# Side-chain swaps in a minibinder against a Leptospira Ig domain protein

The target was an Ig domain protein from Leptospira.

Target sequence: MSCKNDSKDDETTNLFLLLALTNQTITYGANTIVFVKSTANFFKPTITNPSNSDLVTISPNLTNSISIDSRLGSISGSPAQSQTRTTYTVNLNSGKATAKFDLIVENTLGSGRCNSSGISAGCTGTQPYSCTDQPNTCFRDLSDCRKDSFCY

Starting binder sequence: MKKITVKHNGRDYKVYINKDIVAIQYKDKNGKPMAFQFPYEDGVELKLSEGSTAKEVYDELKKNPSMRDEIDKIFQ

Computed backbone of the complex, before any changes:
Amino acid sequence: MSCKNDSKDDETTNLFLLLALTNQTITYGANTIVFVKSTANFFKPTITNPSNSDLVTISPNLTNSISIDSRLGSISGSPAQSQTRTTYTVNLNSGKATAKFDLIVENTLGSGRCNSSGISAGCTGTQPYSCTDQPNTCFRDLSDCRKDSFCY
Amino acid sequence: MKKITVKHNGRDYKVYINKDIVAIQYKDKNGKPMAFQFPYEDGVELKLSEGSTAKEVYDELKKNPSMRDEIDKIFQ
């Protein structure tokens, strides 16, 4: 009966499966986070399988009196100035999980999201434009973003 | 997108709901503007309308795990 030798391989397989079941993810759930200047802003991400030893880092560094919680990944602060769209990459535990988000700081909630527009590399041909809040939808004209029913 | 205004314990709260995010704006006891934003699970429909009461807003939002730990601090 050679099941004993197979049981060591089974233990290794079970450990691998356990490690796979503890995979972490981090998501901010939105393509663009909008903060309001002169306001105490807070945005909480979702981390699956969180741990007390989690380490969250961000690149590039946040500015404008905005910071990230190094364990929870929450973005918070009271920015004194408006800020155009900036893309950040978040790393959880040295890159075991990553997330990206854009951050805009506006004077009032919603005003810039409806009026924001940009050319996206994923939008070509006769519909070269996308809205900040709908990067996967392509439009013919920048003004079409202003008709977006998802504006605040 | 839904815009809901409710009053709770003398404070006015503006709750904005789109497909991805719930945003809650209010002023704290000192008049400081506050804005809390939470993602919620894609495909979840919050059972809230522009006529919802403060209790209905609180109860519905507290069902969301990402908001549960924070909602009591917001609606003091």
């Amino acid at each position: 009966m050679s099941c004993k030798n197979d049981s060591k391989d089974d233990e290794t397989t079970n450990l691998f499966l356990l490690l796979a079941l503890t995979n972490q993810t981090i998501t901010y759930g939105a393509n663009t986070i909008v903060f309001v200047k002169s306001t105490a802003n807070f945005f909480k991400p979702t981390i699956t399988n969180p741990s007390n030893s989690d380490l969250v880092t961000i690149s590039p560094n946040l500015t404008n009196s905005i910071s990230i919680d190094s364990r929870l990944g929450s973005i918070s602060g009271s920015p004194a100035q408006s800020q155009t769209r900036t893309t950040y990459t978040v790393n959880l535990n040295s890159g075991k999980a990553t997330a990206k988000f854009d951050l805009i700081v506006e004077n009032t909630l919603g005003s810039g999201r409806c009026n924001s527009s940009g050319i996206s590399a994923g939008c070509t041909g006769t519909q070269p434009y996308s809205c900040t809040d709908q990067p996967n939808t392509c439009f013919r004209d920048l003004s079409d973003c202003r008709k977006d029913s998802f504006c605040y | 997108m839904k815009k809901i205004t409710v009053k709770h314990n003398g404070r006015d709260y503006k709750v904005y709901i789109n497909k991805d995010i719930v945003a809650i704006q209010y002023k704290d006891k000192n008049g400081k503007p506050m804005a809390f934003q939470f993602p919620y699970e894609d495909g979840v429909e919050l059972k809230l309308s522009e006529g919802s009461t403060a209790k209905e807003v609180y109860d519905e939002l507290k069902k969301n795990p990402s908001m549960r730990d924070e909602i009591d601090k917001i609606f003091q």

Structures and outcomes alike were computed rather than measured, with each effect drawn from a comparison of predicted interfaces.

## Isoleucine 21 to tyrosine

In the starting design, the first reference, Ile21 on the binder's third strand rested against target Phe43. The verdict on swapping it for tyrosine was reduced predicted binding. Tyr21 met target Arg113 instead, the binder shifted, and its Gln37 lost a backbone hydrogen bond to target Lys44. The larger ring probably did not fit where isoleucine had.

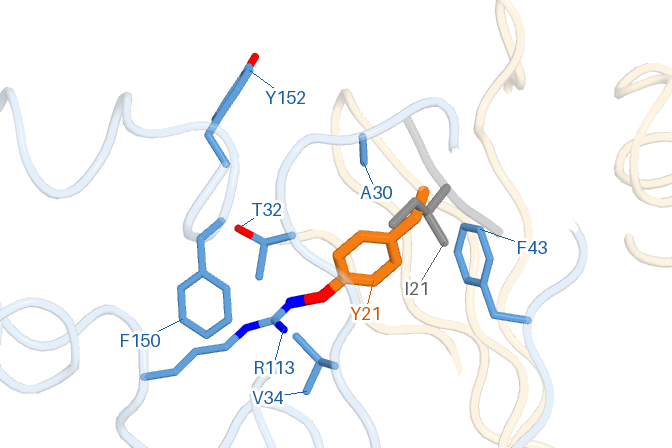
Isoleucine 21 to tyrosine near target Phe43 and Arg113, with the old side chain gray, the new one orange and target residues blue. Each close-up shows one of several predicted models, with close polar atoms joined by dashes; the text counts only contacts that most of the models share.

## Glutamine 37 to leucine

Gln37, on the binder's fourth strand, paired its backbone with target Phe42 and Lys44, lay against Phe43 and hydrogen-bonded to the backbone of Val34. Leucine was evaluated here, and the prediction was strongly unfavorable. The variant could not be placed reliably on the target. Leucine's side chain cannot form hydrogen bonds, so losing the Val34 link was a plausible cause.

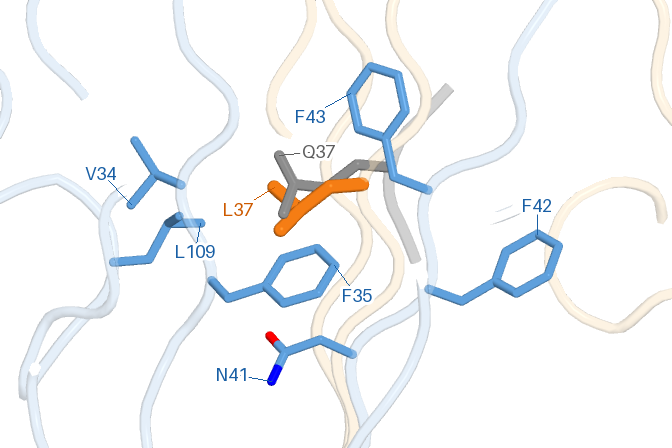
Glutamine 37 to leucine, laid onto the earlier pose, near target Val34, Phe42 and Phe43.

## Tyrosine 58 to lysine

Tyr58, in the binder's first helix, had no lasting contact with the target. With lysine there, predicted binding improved, and this variant became the reference. Lys58 also stayed clear of the target. Elsewhere, binder Glu41 gained a hydrogen bond to target Thr46, while binder Tyr16 and Glu70 left target Leu109 and Phe42, respectively. The benefit was presumably indirect.

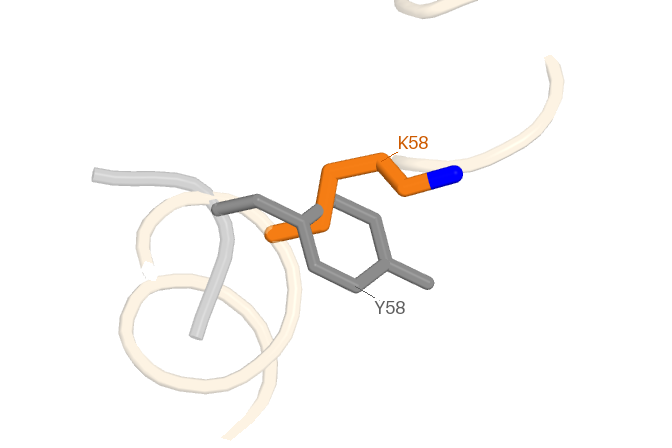
Tyrosine 58 to lysine, with no target residue near enough to draw.

## Methionine 34 to glutamine

Met34, on the binder's fourth strand, leaned on target Ala40. As a result of the swap to glutamine, predicted affinity was gained, and the change was kept. The pose moved, and Gln34 only grazed target Thr39 and Ala40. A polar side chain may have suited this spot, but the contacts did not explain the gain.

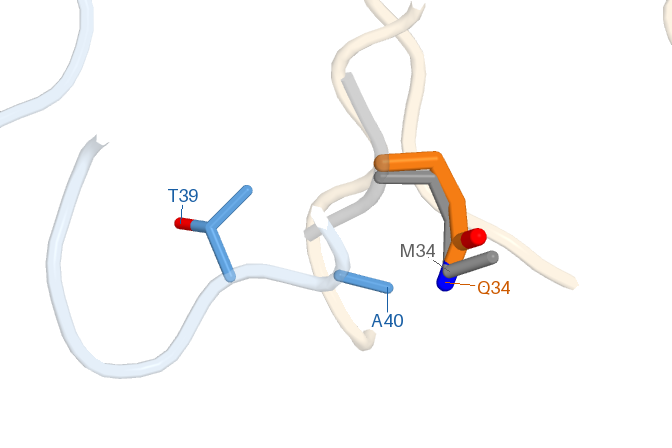
Methionine 34 to glutamine beside target Thr39 and Ala40.

## Aspartate 20 to asparagine

Asp20, in a binder loop, brushed target Gly29. The asparagine variant was predicted to bind worse and was dropped. Asn20 kept that faint contact, but the binder moved: its Ser66 and Met67 reached target Lys44, while its Phe38 left target Phe42 and Lys44. Removing the charge may have favored a poorer overall seating.

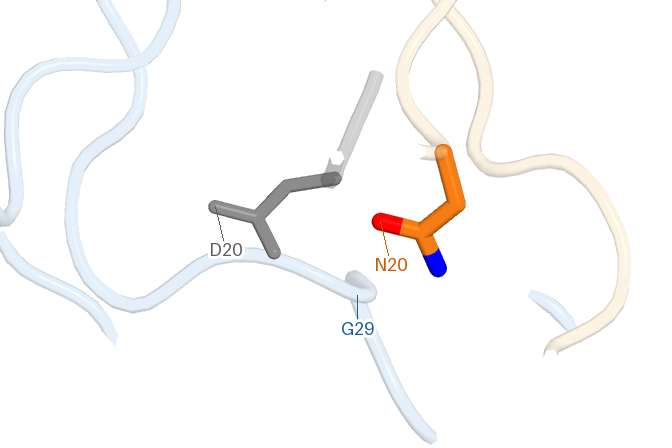
Aspartate 20 to asparagine near target Gly29, with the old binder laid onto the new pose.

## Glutamine 25 to leucine

Gln25, on the binder's third strand, lay against target Leu109. The verdict on leucine was weaker predicted binding. Leu25 hardly reached Leu109, and the pose shifted. Binder Tyr16 regained target Leu109, but binder Phe38 again came away from target Phe42 and Lys44, which probably cost more.

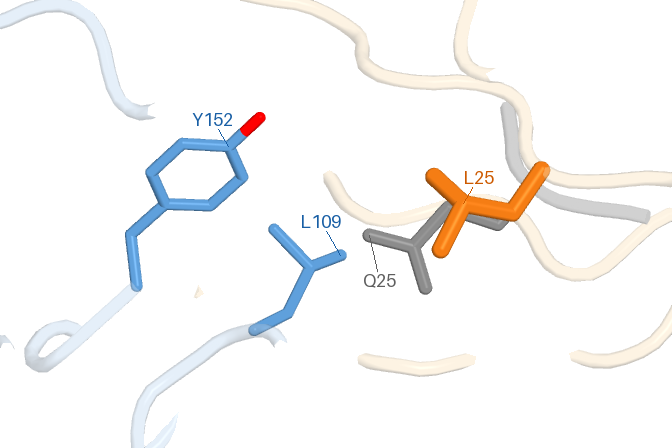
Glutamine 25 to leucine near target Leu109 and Tyr152.

## Lysine 32 to leucine

Lys32, on the binder's fourth strand, hydrogen-bonded to target Ser78. Leucine was evaluated in its place, and the computed call was neutral, so the reference stood. Leu32 gave up the bond and just skimmed target Ser38. The bond was apparently worth little, as is common where water competes for the same partners.

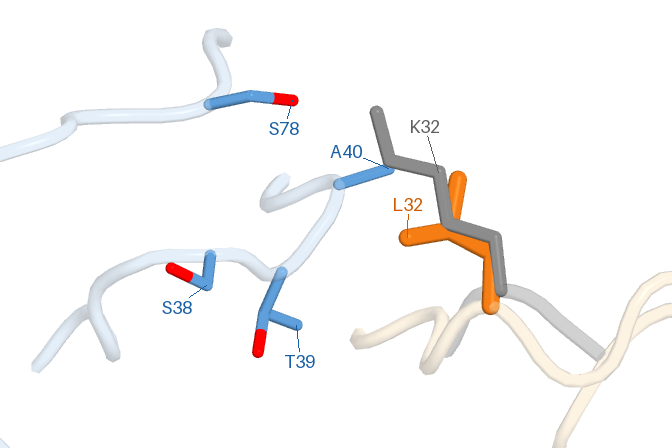
Lysine 32 to leucine near target Ser38 and Ser78.

## Serine 66 to glutamate

Ser66, in the binder's second helix, lightly touched target Lys44 and Thr46. With glutamate, predicted binding suffered badly. Glu66 made a backbone hydrogen bond with Lys44 and pressed on Thr46, but binder Glu41 lost its bond to Thr46, and binder Ile21 left target Ala30. The longer, charged side chain may have displaced Glu41.

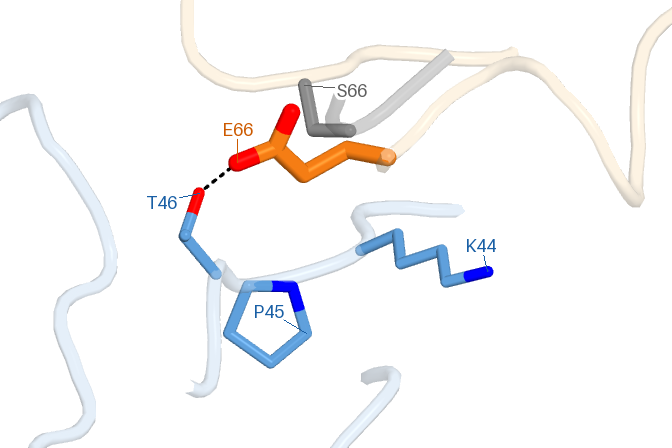
Serine 66 to glutamate beside target Lys44, Pro45 and Thr46.

## Alanine 35 to leucine

Ala35, on the binder's fourth strand, shared backbone hydrogen bonds with target Ala40 and Phe42. The swap to leucine brought a gain in predicted affinity and gave a new reference. Leu35 kept those bonds without adding a clear contact. It may have filled space near the target's hydrophobic side chains, though the contacts did not establish this.

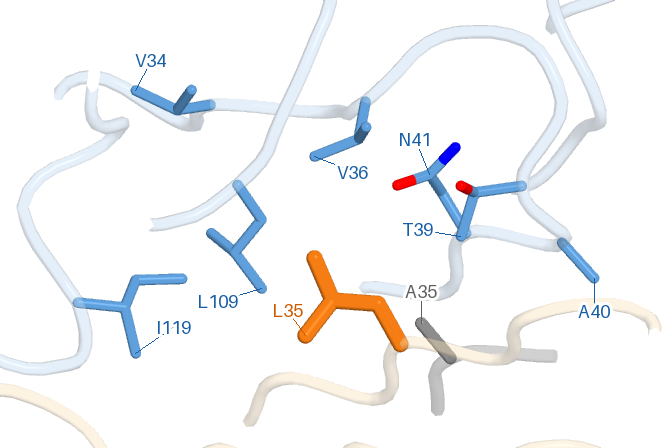
Alanine 35 to leucine among target Val34, Val36, Ala40 and Leu109.

## Asparagine 18 to threonine

Asn18 sat in a binder loop without a regular target partner. The threonine variant was predicted to bind no differently and was not kept. Thr18 found no partner either, so one small polar residue seemingly served as well as another.

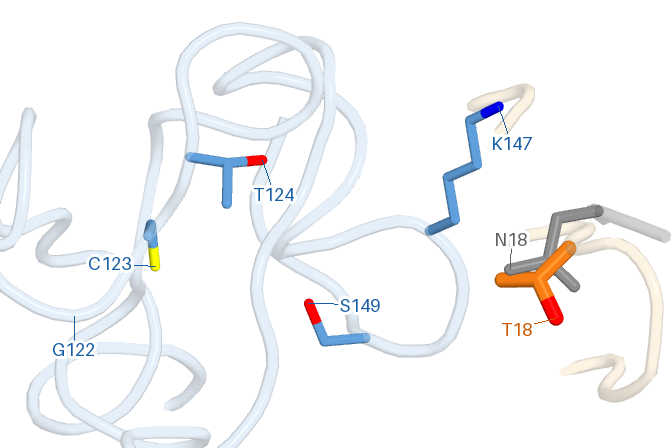
Asparagine 18 to threonine near target Thr124, Lys147 and Ser149.

## Lysine 19 to glutamate and glutamine 25 to threonine

The binder's loop residue Lys19 made no stable target contact, and its Gln25 by now only brushed target Leu109. The verdict on the paired swaps was improved predicted binding, and both were carried forward. Neither Glu19 nor Thr25 held on to the target, so the contacts offered no explanation, and neither swap could be credited alone.

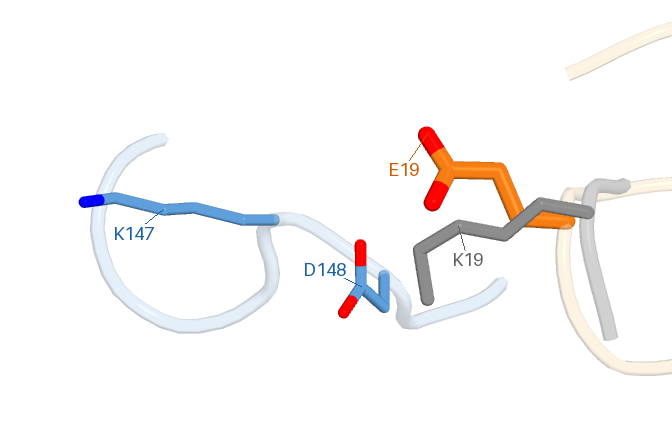
Lysine 19 to glutamate near target Lys147 and Asp148.

## Lysine 32 to glutamine

In this reference, binder Lys32 made only glancing contact with target Ser38, Thr39, Ala40 and Ser78. Glutamine was evaluated, and the predicted effect was neutral, so lysine stayed. Gln32 skimmed the same residues except Ser38, again suggesting that a positive charge was dispensable here.

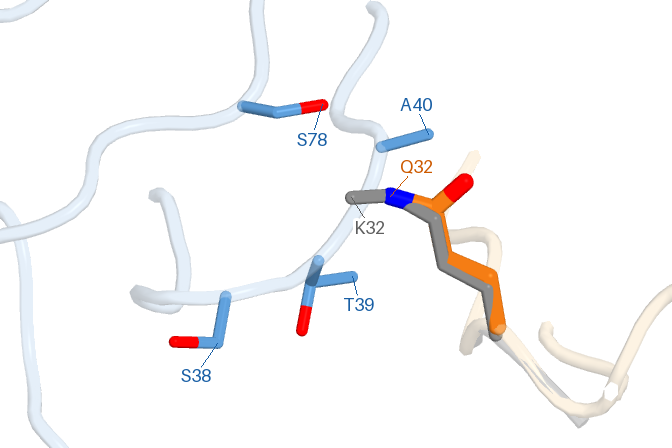
Lysine 32 to glutamine near target Thr39, Ala40 and Ser78.

## Asparagine 18 to isoleucine and lysine 32 to serine

Binder Asn18 now grazed target Asp148 and Ser149, while binder Lys32 kept its light contacts. With isoleucine and serine in their places, predicted binding suffered. Ile18 settled against target Phe150 and Tyr152, and Ser32 had no lasting partner. Binder Phe38 left target Phe42 and Lys44, and binder Glu41 lost its bond to target Thr46. Those losses probably outweighed the new packing.

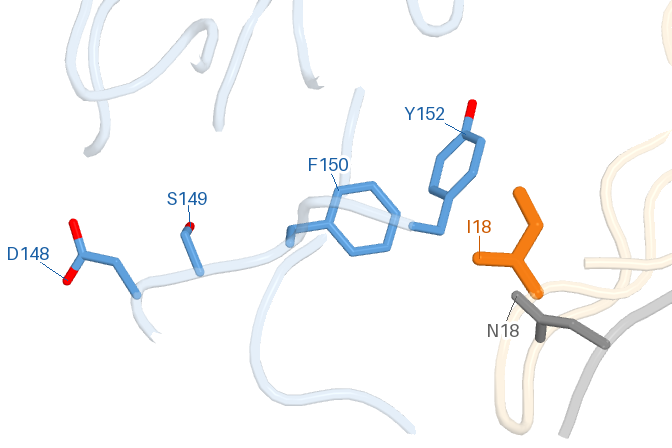
Asparagine 18 to isoleucine near target Ser149, Phe150 and Tyr152.

## Threonine 5 to lysine and glutamate 19 to lysine

Neither Thr5, on the binder's first strand, nor its loop residue Glu19 engaged the target steadily. With both swapped to lysine, predicted affinity was neither gained nor lost, and the reference stood. Neither lysine found a partner. This hinted that Thr25 mattered more than Glu19 in the earlier pair, although Lys5 could have masked an effect.

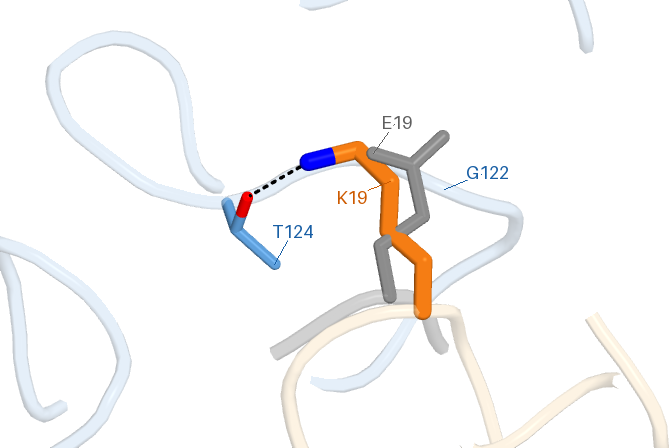
Glutamate 19 to lysine near target Gly122 and Thr124, with the old binder laid onto the new pose.

## Leucine 35 to arginine and glutamine 37 to tyrosine

Binder Leu35 and Gln37 both paired with the target's strand, and Gln37 also bonded to the backbone of target Val34. The variant with arginine and tyrosine was predicted to bind far worse. The strand pairing survived and Arg35 reached target Thr39, but Tyr37 lacked the Val34 bond. Binder Ile21 also left target Ala30 and Phe43, and binder Pro39 left target Tyr28. Crowding and the missing bond were likely causes, though the swaps' effects could not be separated.

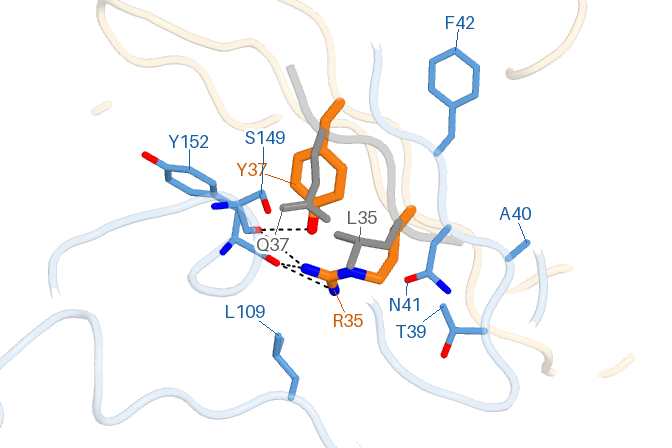
Leucine 35 to arginine and glutamine 37 to tyrosine near target Thr39, Ala40, Asn41 and Phe42.

## Asparagine 18 to isoleucine

Binder Asn18, still in faint contact with target Asp148 and Ser149, was now swapped alone. The verdict on isoleucine was reduced predicted binding. Ile18 lay against target Ser149 and Phe150, but binder Phe38 again lost its packing and binder Glu41 its hydrogen bond. Isoleucine thus did harm without Ser32, perhaps by drawing the binder toward its own patch, which threonine had not engaged.

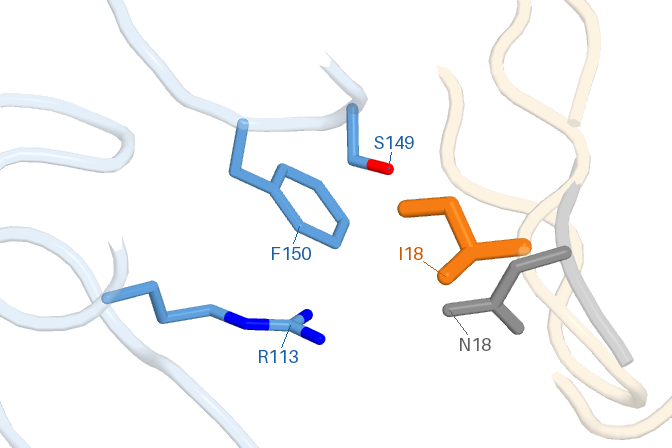
Asparagine 18 to isoleucine near target Ser149 and Phe150, with the old binder laid onto the new pose.

## Methionine 1 to glutamate

Met1, at the binder's amino terminus, rested on target Phe150. Glutamate was evaluated there, and the computed call was neutral, so methionine stayed. Glu1 made no persistent contact, and binder Ile21 left target Ala30. Chain ends are often mobile, which may be why the methionine contact counted for little.

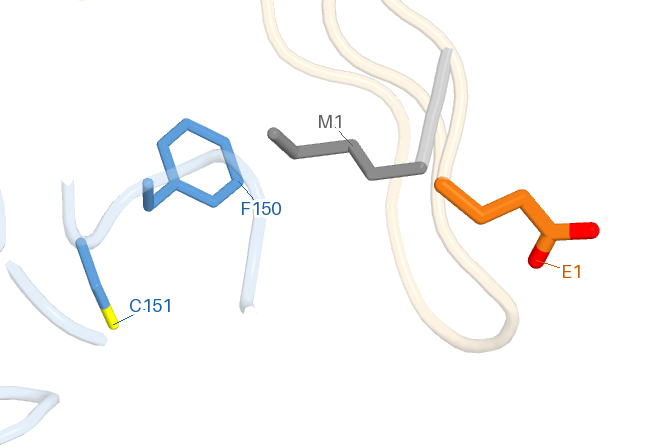
Methionine 1 to glutamate near target Phe150 and Cys151.

## Glutamine 34 to tyrosine

Binder Gln34 only skimmed target Thr39 and Ala40. With tyrosine, predicted binding was essentially unaffected, and the swap was not kept. Tyr34 leaned on Ala40 and the pose shifted. As with the original methionine, side-chain packing on Ala40 seemed to bring no advantage.

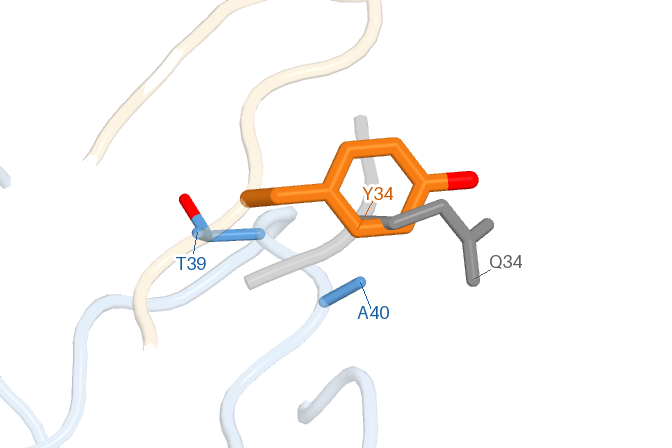
Glutamine 34 to tyrosine beside target Thr39 and Ala40.

## The best design and what the target wants

The best design carried tyrosine 58 to lysine, methionine 34 to glutamine, alanine 35 to leucine, lysine 19 to glutamate and glutamine 25 to threonine. It was predicted to bind far better than the start, with a confidently modelled interface.

Its sequence: MKKITVKHNGRDYKVYINEDIVAITYKDKNGKPQLFQFPYEDGVELKLSEGSTAKEVKDELKKNPSMRDEIDKIFQ

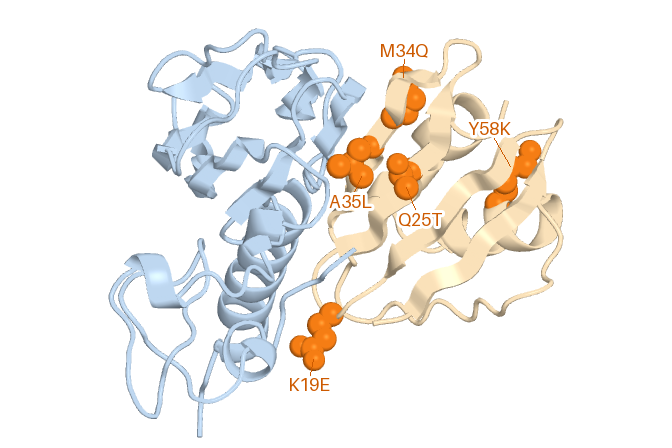
The whole final complex, with the target pale blue, the binder pale orange and side chains that differ from the start as orange spheres.

The predictions favored a binder strand that paired its backbone, through Pro33, Leu35 and Gln37, with target Ala40, Phe42 and Lys44. Leucine was preferred to alanine at position 35. Position 37 did best with glutamine, whose amide could reach the backbone of target Val34.

Around that strand, the favored design set hydrophobic side chains against the target's aromatic rings: binder Phe36 and Phe38 on target Phe42, binder Ile21 and Pro39 on target Phe43, and binder Tyr16, Ile21 and Ala23 on target Phe150. Binder Glu41 added a hydrogen bond to target Thr46, and binder Glu70 a salt bridge to target Lys44. Of these binder positions, only 21 was tested directly.

The predictions tolerated the single swaps tried at binder positions 1 and 32. They argued against tyrosine at 21, isoleucine at 18, asparagine at 20, leucine at 25 and especially glutamate at 66 or leucine at 37. New contacts did not pay when binder Phe38 or Glu41 lost its hold in exchange.